The target is an archaeal adenosylmethionine decarboxylase, an enzyme of polyamine synthesis. Its binding site is made mostly of loops, and the binder is a nanobody, numbered sequentially rather than by an antibody scheme.

Target sequence: MHIMVDYTGFFPTVDNAADWMINLMNRVIDESTALRVHSHIEEFDGATSPPGFAAVVLLDESHLTAHCYSQKGWLSIDCFTCGSTDTAAIITAMEAAIKAASPSLKLEKRHSENRFIIG

Starting nanobody: QVQLVESGGGLVQAGGSLRLSCAASGFTLSIVVMGWYRQAPGKEREFVAAINWEDGDRYYADSVKGRFTISRDNAKNTVYLQMNSLKPEDTAVYYCAVGGYDYYRGGRYRVYWGQGTQVTVSS

Modelled complex:
């Protein structure tokens, strides 16, 4: 299952929002049935890329990602999981925590797709 | 250092209006968003309104939609909250917040808070 979610109004009320995001992603995954293999985040201050961050958590055969354009207040989350892992539960936990840190968060688009299925 | 100066609080009758102002200063801050939060005695701080600094998009808590209007003056680094049709449940300390990139603090995203201004709505 692959779930993609786009938000606007992402204006977190925490310092070092990039660090906060990767810590949240790691915690949500560690509380799920998914196995975290690696995680990494890059924060951009606007010098060479627009301000924001790009985060990835590599799962056993899957991933969770988050991308932010801070000046637009845009946040995109992508979660792809295999097997019996509940992809929707991961997204629900992520959204609840993000909404708490950024009450202005507004869901713009959600899409779900089955992968490795031809046709 | 980034500083936030709030003004416009006070005592008002139910149904009345107040206008809050908050000016941000600090030449190293690239402002992304400004907003208002409030905290009533014995309650957690709650979101009221926010405005995206670049494009002016506005966000409101459901409890204030239609009654409060957030606006900005980018030239003065100032955000305003026009509060109409005030109710006793709007009584709280109102805090201004700014989020942005602070080059003096390593170019990382920071959130700064004002000292708060009291709004009291009597019945």
């Amino acid at each position: 299952m692959h779930i993609m979610v786009d938000y606007t109004g992402f204006f977190p009320t925490v310092d070092n929002a990039a660090d906060w995001m990767i810590n949240l992603m790691n915690r949500v995954i560690d509380e799920s049935t998914a196995l975290r293999v690696h995680s990494h985040i890059e924060e951009f201050d606007g010098a060479t890329s627009p301000p924001g961050f790009a985060a990835v958590v590599l799962l056993d055969e899957s991933h969770l990602t988050a991308h932010c354009y801070s000046q637009k207040g845009w946040l995109s989350i992508d979660c792809f999981t295999c097997g019996s892992t509940d992809t929707a539960a991961i997204i629900t936990a992520m959204e609840a925590a993000i909404k708490a840190a950024s009450p202005s968060l507004k869901l713009e688009k959600r899409h779900s797709e089955n992968r490795f299925i031809i046709g | 250092q980034v500083q936030l100066v709030e003004s416009g609080g006070g005592l008002v009758q139910a149904g009345g209006s107040l206008r809050l102002s908050c000016a941000a200063s600090g030449f190293t801050l690239s402002i992304v968003v400004m907003g208002w939060y409030r905290q009533a005695p014995g309650k957690e701080r709650e979101f009221v309104a926010a405005i995206n600094w670049e494009d002016g998009d506005r966000y409101y808590a459901d409890s204030v939609k239609g009654r409060f209007t957030i606006s900005r003056d980018n030239a003065k680094n100032t955000v305003y909250l026009q509060m109409n049709s005030l109710k006793p449940e709007d009584t709280a300390v109102y805090y201004c917040a700014v989020g942005g990139y602070d080059y003096y603090r390593g170019g990382r995203y920071r959130v700064y808070w004002g000292q708060g201004t009291q709004v009291t709505v009597s019945s």

At the outset, the binder's Val32, Val33, Asn52 and Tyr59 gather around the target's Phe11. The binder's CDR3 loop follows target residues Thr13 to Asn16 and reaches Pro51, Ser70 and the acidic Asp19 and Glu43. Every structure and every change in binding here is computed, and none is measured. Replacements are always in the binder, and each variant is built on, and compared with, the best design so far.

Is Ser30→Thr/Tyr59→Arg/Tyr101→Arg expected to strengthen or weaken binding?

Prediction: To weaken it greatly. In CDR2, Arg59 gives up the tyrosine's contact with the target's Gly9 and Phe11 and brings a positive charge near Lys106, a plausible source of repulsion. In CDR3, Arg101 trades hydrogen bonds with the target's Gly52 and Ser70 for one with Gln71. Thr30 stays peripheral.

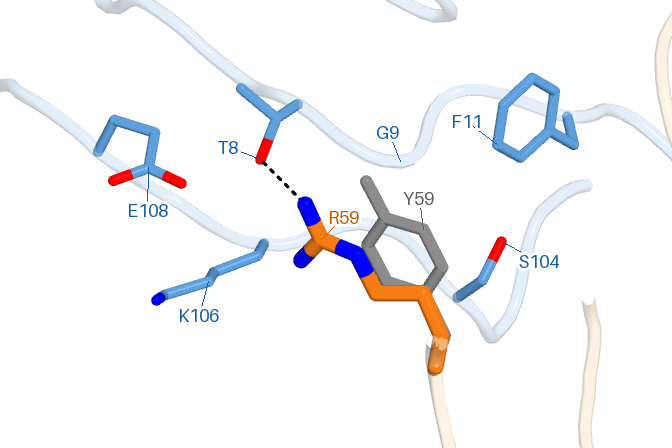
Tyr59→Arg near the target's Phe11 and Lys106, with the old side chain gray, the new one orange and target residues blue. Throughout, dashed lines are the polar contacts of just the one model drawn; the description keeps to bonds found in a majority of the models.

How does Tyr103→Phe/Arg108→Lys look for binding?

Prediction: Unremarkable, with binding about the same. Lys108 keeps the salt bridges to the target's Asp19 and Glu43, suggesting that either positive side chain serves. Phe103 settles against the target's Asp45 and Ala47, to no evident net benefit. The starting design stays.

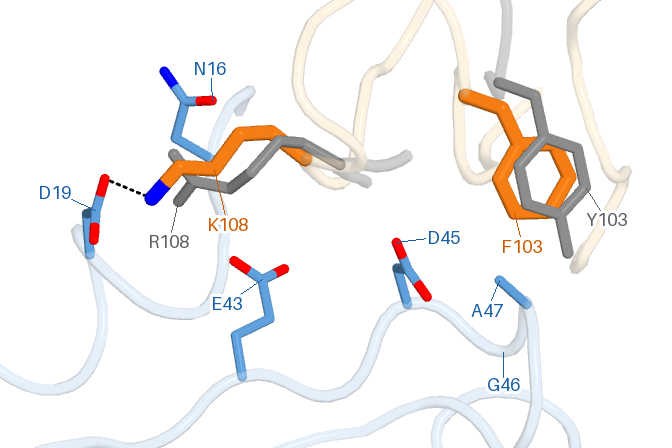
Arg108→Lys and Tyr103→Phe beside the target's Asp19, Glu43 and Asp45.

Is binding worse or better with Val32→Asp/Val33→Ile/Tyr59→Gln?

Prediction: Far worse, and the complex cannot be modelled reliably. All three original residues touch the target's Phe11. Adding charge and polarity around that nonpolar ring may be costly, but no single replacement can be blamed.

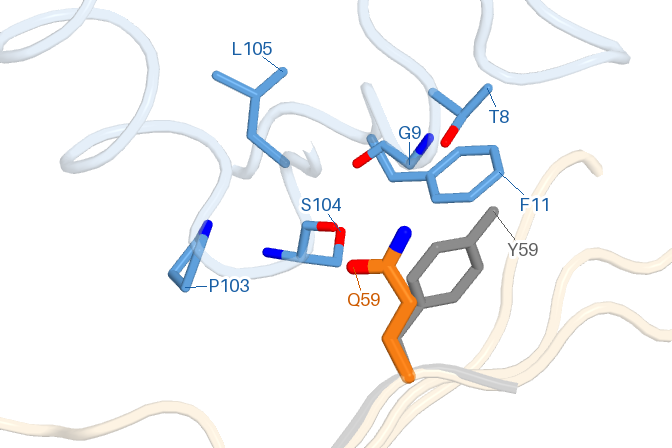
Tyr59→Gln, laid onto the earlier design's pose, near the target's Gly9, Phe11 and Ser104.

A quick check on Glu54→Leu/Tyr101→Asn/Tyr109→Asn/Arg110→Glu: gain, loss or wash?

Prediction: Loss. Asn101 no longer holds the target's Pro51 and Ser70, and Glu110 puts a negative charge beside the target's Asp15. These changes probably outweigh Asn109's new hydrogen bonds to the target backbone at Asn16 and Ala17. Leu54 only grazes the target.

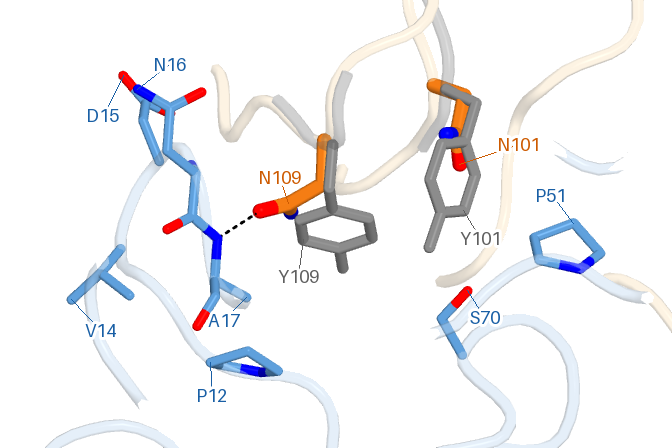
Tyr109→Asn and Tyr101→Asn with the target's Asn16, Ala17, Pro51 and Ser70.

Would Glu54→Arg/Tyr103→Gly/Arg108→Leu/Arg110→Ser hurt the binder's grip?

Prediction: Yes, it would weaken binding. Leucine at 108 cannot form salt bridges with the target's Asp19 and Glu43, Ser110 scarcely reaches Asp15, and Gly103 and Arg54 offer little contact. The binder's Arg105 pairs with the target's Asp15, apparently without making up the difference.

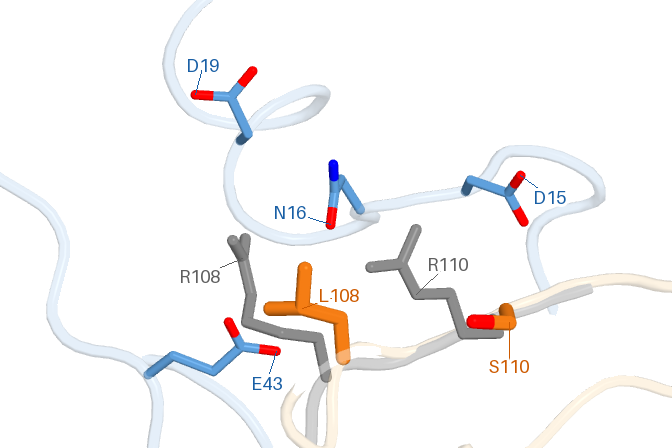
Arg108→Leu and Arg110→Ser facing the target's Asp15, Asp19 and Glu43.

If Val33→His/Tyr109→Trp/Val111→Leu were the only difference from the best design so far, would binding remain the same?

Prediction: No, it would decrease. His33 and Leu111 keep their predecessors' contacts, and Trp109 adds the target's Pro12 and Ala17. However, the binder's Val32 leaves the target's Phe11, and its Arg108 eases away from Asn16. The larger side chains may be displacing their neighbours.

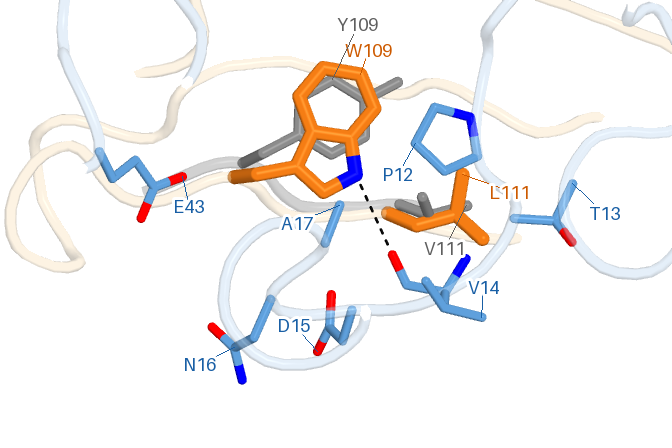
Tyr109→Trp and Val111→Leu along the target's Pro12 to Ala17.

Is Tyr101→Trp/Arg110→Tyr expected to strengthen or weaken binding?

Prediction: To weaken it. Trp101 still rests against the target's Pro51 but loses the hydrogen bonds to Gly52 and Ser70. Tyr110 touches the target's Asp15 without a positive charge to complement it. Either change could be responsible.

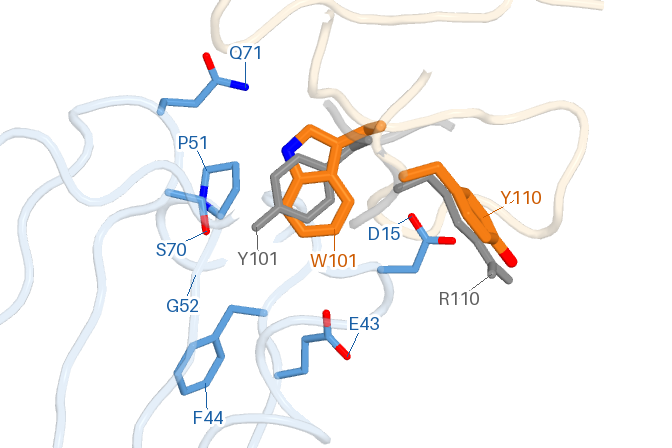
Tyr101→Trp and Arg110→Tyr near the target's Pro51, Ser70 and Asp15.

How does Tyr59→Arg/Tyr101→Ser/Tyr109→Val look for binding?

Prediction: Very poor; binding deteriorates sharply. No dependable structure emerges, so the new contacts are unknown. The design sheds tyrosines that meet the target at Phe11, Pro51 and Asn16, perhaps disturbing too much of the interface at once.

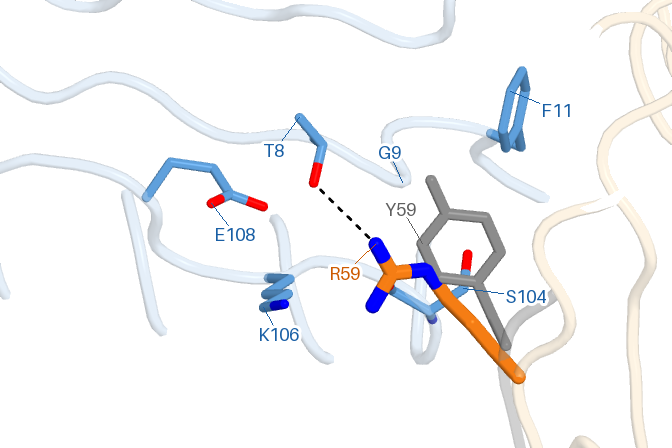
Tyr59→Arg near the target's Gly9, Phe11 and Lys106.

Is binding worse or better with Tyr59→Trp/Tyr109→His?

Prediction: Worse. Trp59 keeps the target's Gly9 and Phe11 but loses Ser104, and the binder's Arg108 slips off the target's Asn16. Yet His109 gains a hydrogen bond to the target's Ala17, and the binder's Asp55 a salt bridge to Lys72. These mixed changes do not clearly explain the decline.

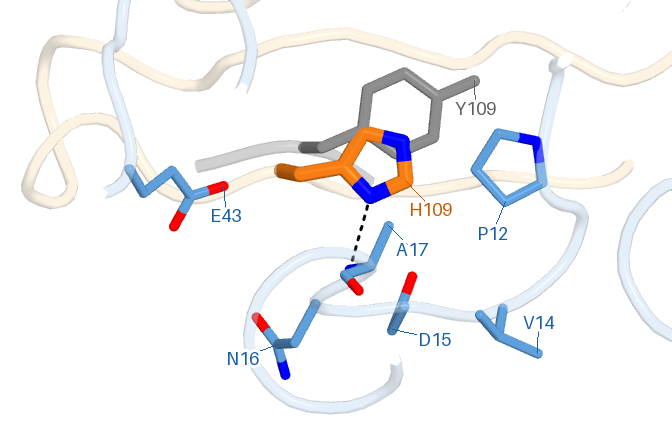
Tyr109→His beside the target's Asn16 and Ala17.

Gly107→Asp/Tyr109→Phe/Val111→Asp: gain, loss or wash?

Prediction: A large loss, with the binder's placement uncertain. In the starting design, Gly107 lies near the target's Asp45, while Val111 covers Thr13 and Val14 and hydrogen-bonds through its backbone to Asp15. Aspartates here would plausibly be repelled, and one removes a nonpolar contact as well.

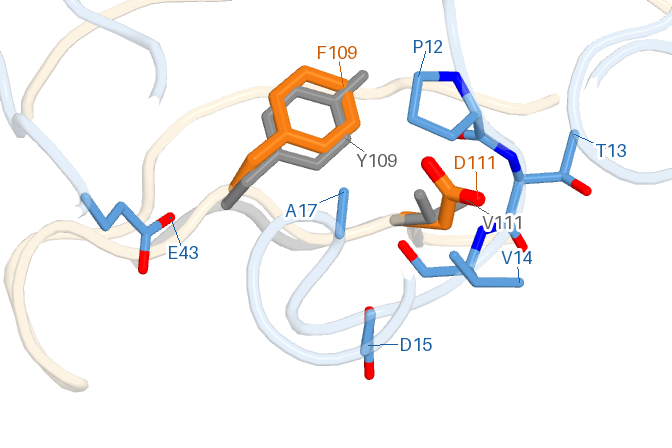
Tyr109→Phe and Val111→Asp, laid onto the earlier design's pose, near the target's Thr13, Val14 and Asp15.

Would Tyr59→His/Tyr109→Ile hurt the binder's grip?

Prediction: Yes, severely. There is no trustworthy model of the complex to show why. Histidine offers a smaller, more polar ring to the target's Phe11, and branched isoleucine might disturb the backbone pairing with the target's Asn16, but both ideas are conjecture.

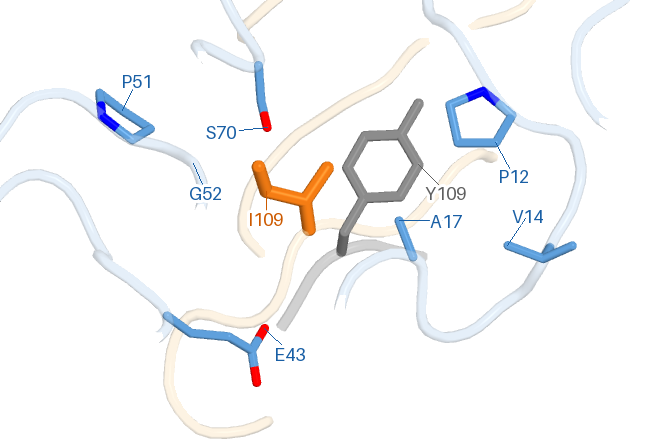
Tyr109→Ile near the target's Pro12, Val14 and Ala17.

If Tyr59→Leu/Arg108→Lys/Arg110→Lys were the only difference, would binding remain the same?

Prediction: No, it would increase. Leu59 keeps a nonpolar contact with the target's Phe11, though it leaves Gly9 and Ser104. Lys108 retains the Asp19 salt bridge but not the Glu43 one, and Lys110 adds a hydrogen bond to the target's Asn16. The binder's Val32 and Glu54 also engage the target's Gln71 more closely. Credit cannot be divided, and all three replacements enter the best design so far.

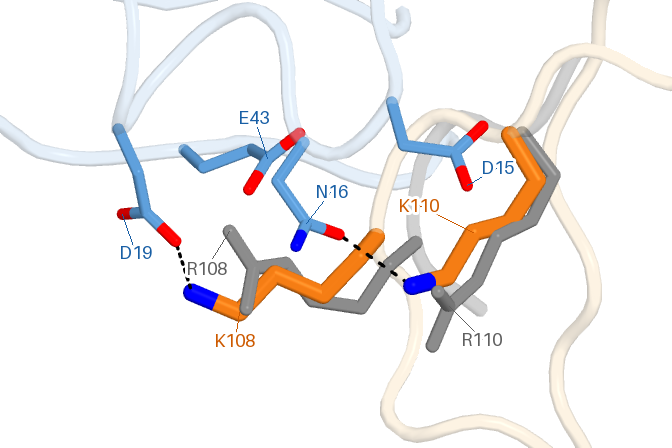
Arg108→Lys and Arg110→Lys with the target's Asp15, Asn16, Asp19 and Glu43.

Is Tyr103→Glu/Gly107→Leu expected to strengthen or weaken binding?

Prediction: To weaken it greatly. In the best design so far, Tyr103 lies against the target's Asp45 and hydrogen-bonds to its backbone. Glu103 makes no lasting contact, perhaps because like charges repel. Leu107 reaches the target's Asp45, but the binder's Val32 and Tyr109 lose backbone hydrogen bonds to Gln71 and Glu43.

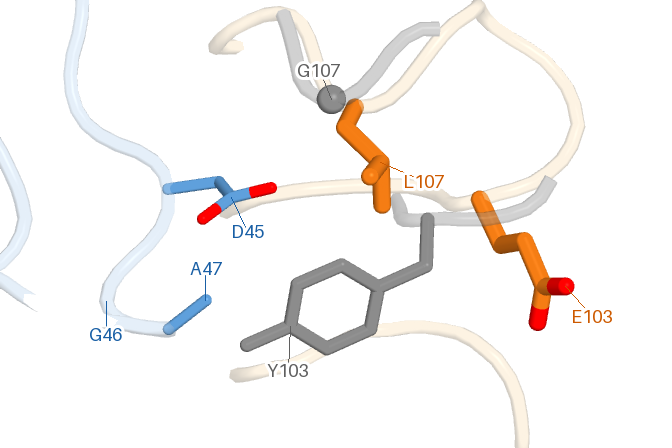
Gly107→Leu and Tyr103→Glu beside the target's Asp45, Gly46 and Ala47.

How does Leu59→Glu/Tyr101→Met/Tyr103→Ala/Gly107→Asn look for binding?

Prediction: Very poor, with a steep decline. Glu59 abandons the target's Phe11 for Ser104, Met101 keeps only Pro51, and Ala103 lets go of Asp45. Asn107 takes over the hydrogen bond to the target's Asp45, but the binder's Val32, Asn52 and Glu54 all loosen from Gln71. The damage appears spread across the interface.

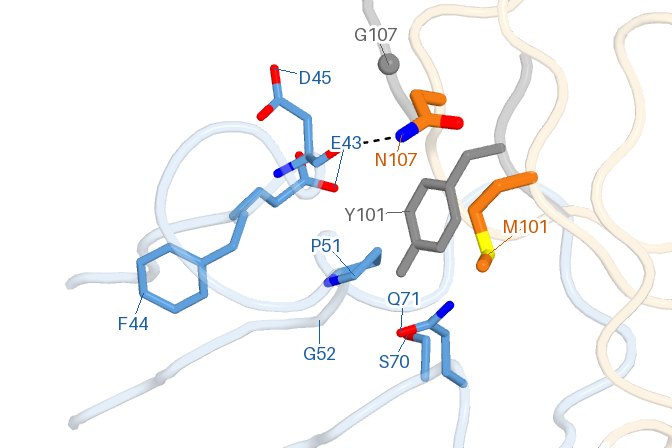
Tyr101→Met and Gly107→Asn near the target's Asp45, Pro51 and Ser70.

Is binding worse or better with Val32→Asn/Leu59→Tyr/Gly99→Phe?

Prediction: Worse. Asn32 exchanges contact with the target's Phe11 for a hydrogen bond to the Ser70 backbone. Tyr59 regains the target's Gly9, and Phe99 reaches Phe11, Pro12 and Thr13, where glycine had no stable contact. The binder's Tyr109 shifts a hydrogen bond from the target's Glu43 to Pro12. Much of this looks useful, so the contacts leave the result unexplained.

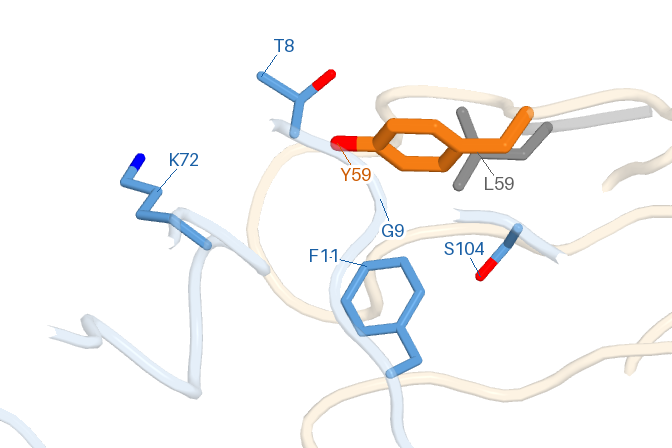
Leu59→Tyr near the target's Gly9, Phe11 and Ser104.

A quick check on Val33→Ala/Leu59→Tyr: gain, loss or wash?

Prediction: Gain. Ala33 still touches the target's Phe11, and the binder's Asn52 returns to that ring. Tyr59 now spreads across the target's Thr8, Gly9, Phe11 and Ser104 and hydrogen-bonds to the Gly9 backbone. A smaller residue at 33 may let its neighbours seat better. Both replacements are carried forward.

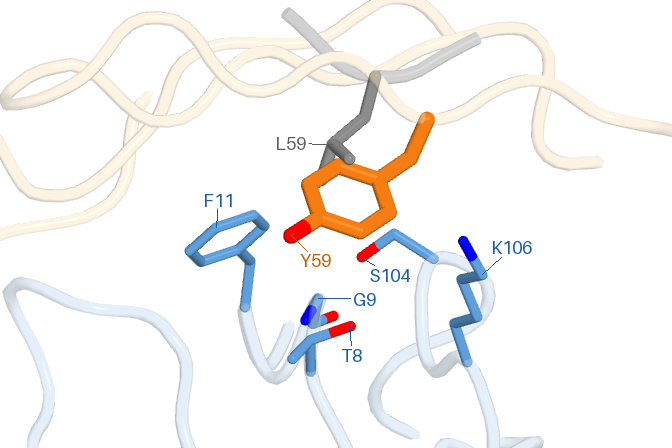
Leu59→Tyr with the target's Thr8, Gly9, Phe11 and Ser104.

Would Val32→Asn/Asn52→Gln/Gly99→Phe/Tyr101→Leu hurt the binder's grip?

Prediction: No, it would improve it, and all four are kept. Asn32 hydrogen-bonds to the target's Ser70 backbone, while Gln52 keeps the bond to Gln71 and leans against Phe11 and Lys72. Phe99 covers the target's Phe11, Pro12 and Thr13, and Leu101 holds Pro51 but releases Ser70. The binder's Lys110 gains a salt bridge to the target's Asp15, while its Lys108 loses the one to Asp19 and its Tyr59 leaves Phe11.

Why might Asn32 and Phe99 fare differently than before? Perhaps Ala33 leaves room for the new ring, although Gln52 and Leu101 could equally account for it.

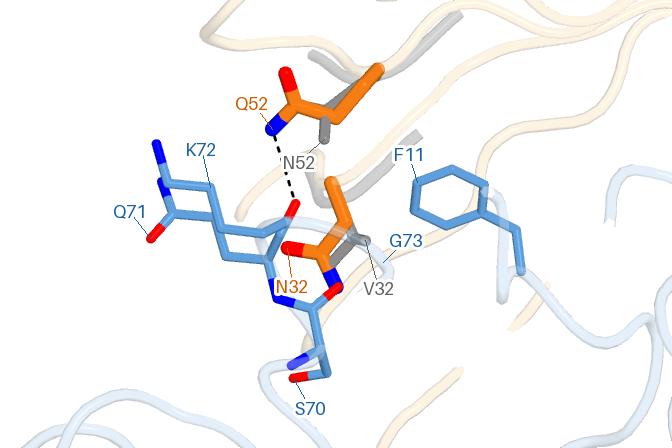
Asn52→Gln and Val32→Asn beside the target's Phe11, Ser70, Gln71 and Lys72.

This variant is the best overall, with a confidently modelled interface and predicted binding far better than at the start.

Final nanobody: QVQLVESGGGLVQAGGSLRLSCAASGFTLSINAMGWYRQAPGKEREFVAAIQWEDGDRYYADSVKGRFTISRDNAKNTVYLQMNSLKPEDTAVYYCAVFGLDYYRGGKYKVYWGQGTQVTVSS

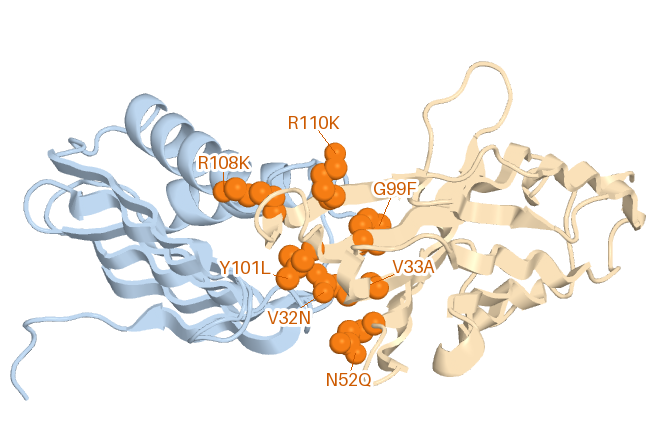
The final complex, with the target pale blue, the binder pale orange and side chains that differ from the start as orange spheres.

So what does this target want? Replacements always come in groups here, so the lessons are inferences. The predictions favor close, uncharged cover for the target's Phe11 to Thr13: a small Ala33, an aromatic Phe99 and Gln52, supported by Val111 and the framework's Tyr37 and Trp113. Binder position 59 does well with tyrosine or leucine. Position 101 needs to meet the target's Pro51, and leucine can do so when Asn32 supplies a hydrogen bond at Ser70.

Around that core, they favor complementary charges: lysines at binder positions 108 and 110 for the target's Glu43 and Asp15, and the binder's Glu54 and Asp55 for Lys72. Tyr109 is worth keeping, with its backbone paired to the target's Asn16, since every variant replacing it is predicted to bind worse.

They disfavor acidic residues on the CDR3 face that meets the target's acids, charged side chains at binder position 59, and extra bulk at 33. An added contact is no guarantee of better predicted binding, and a replacement should be judged together with its neighbours.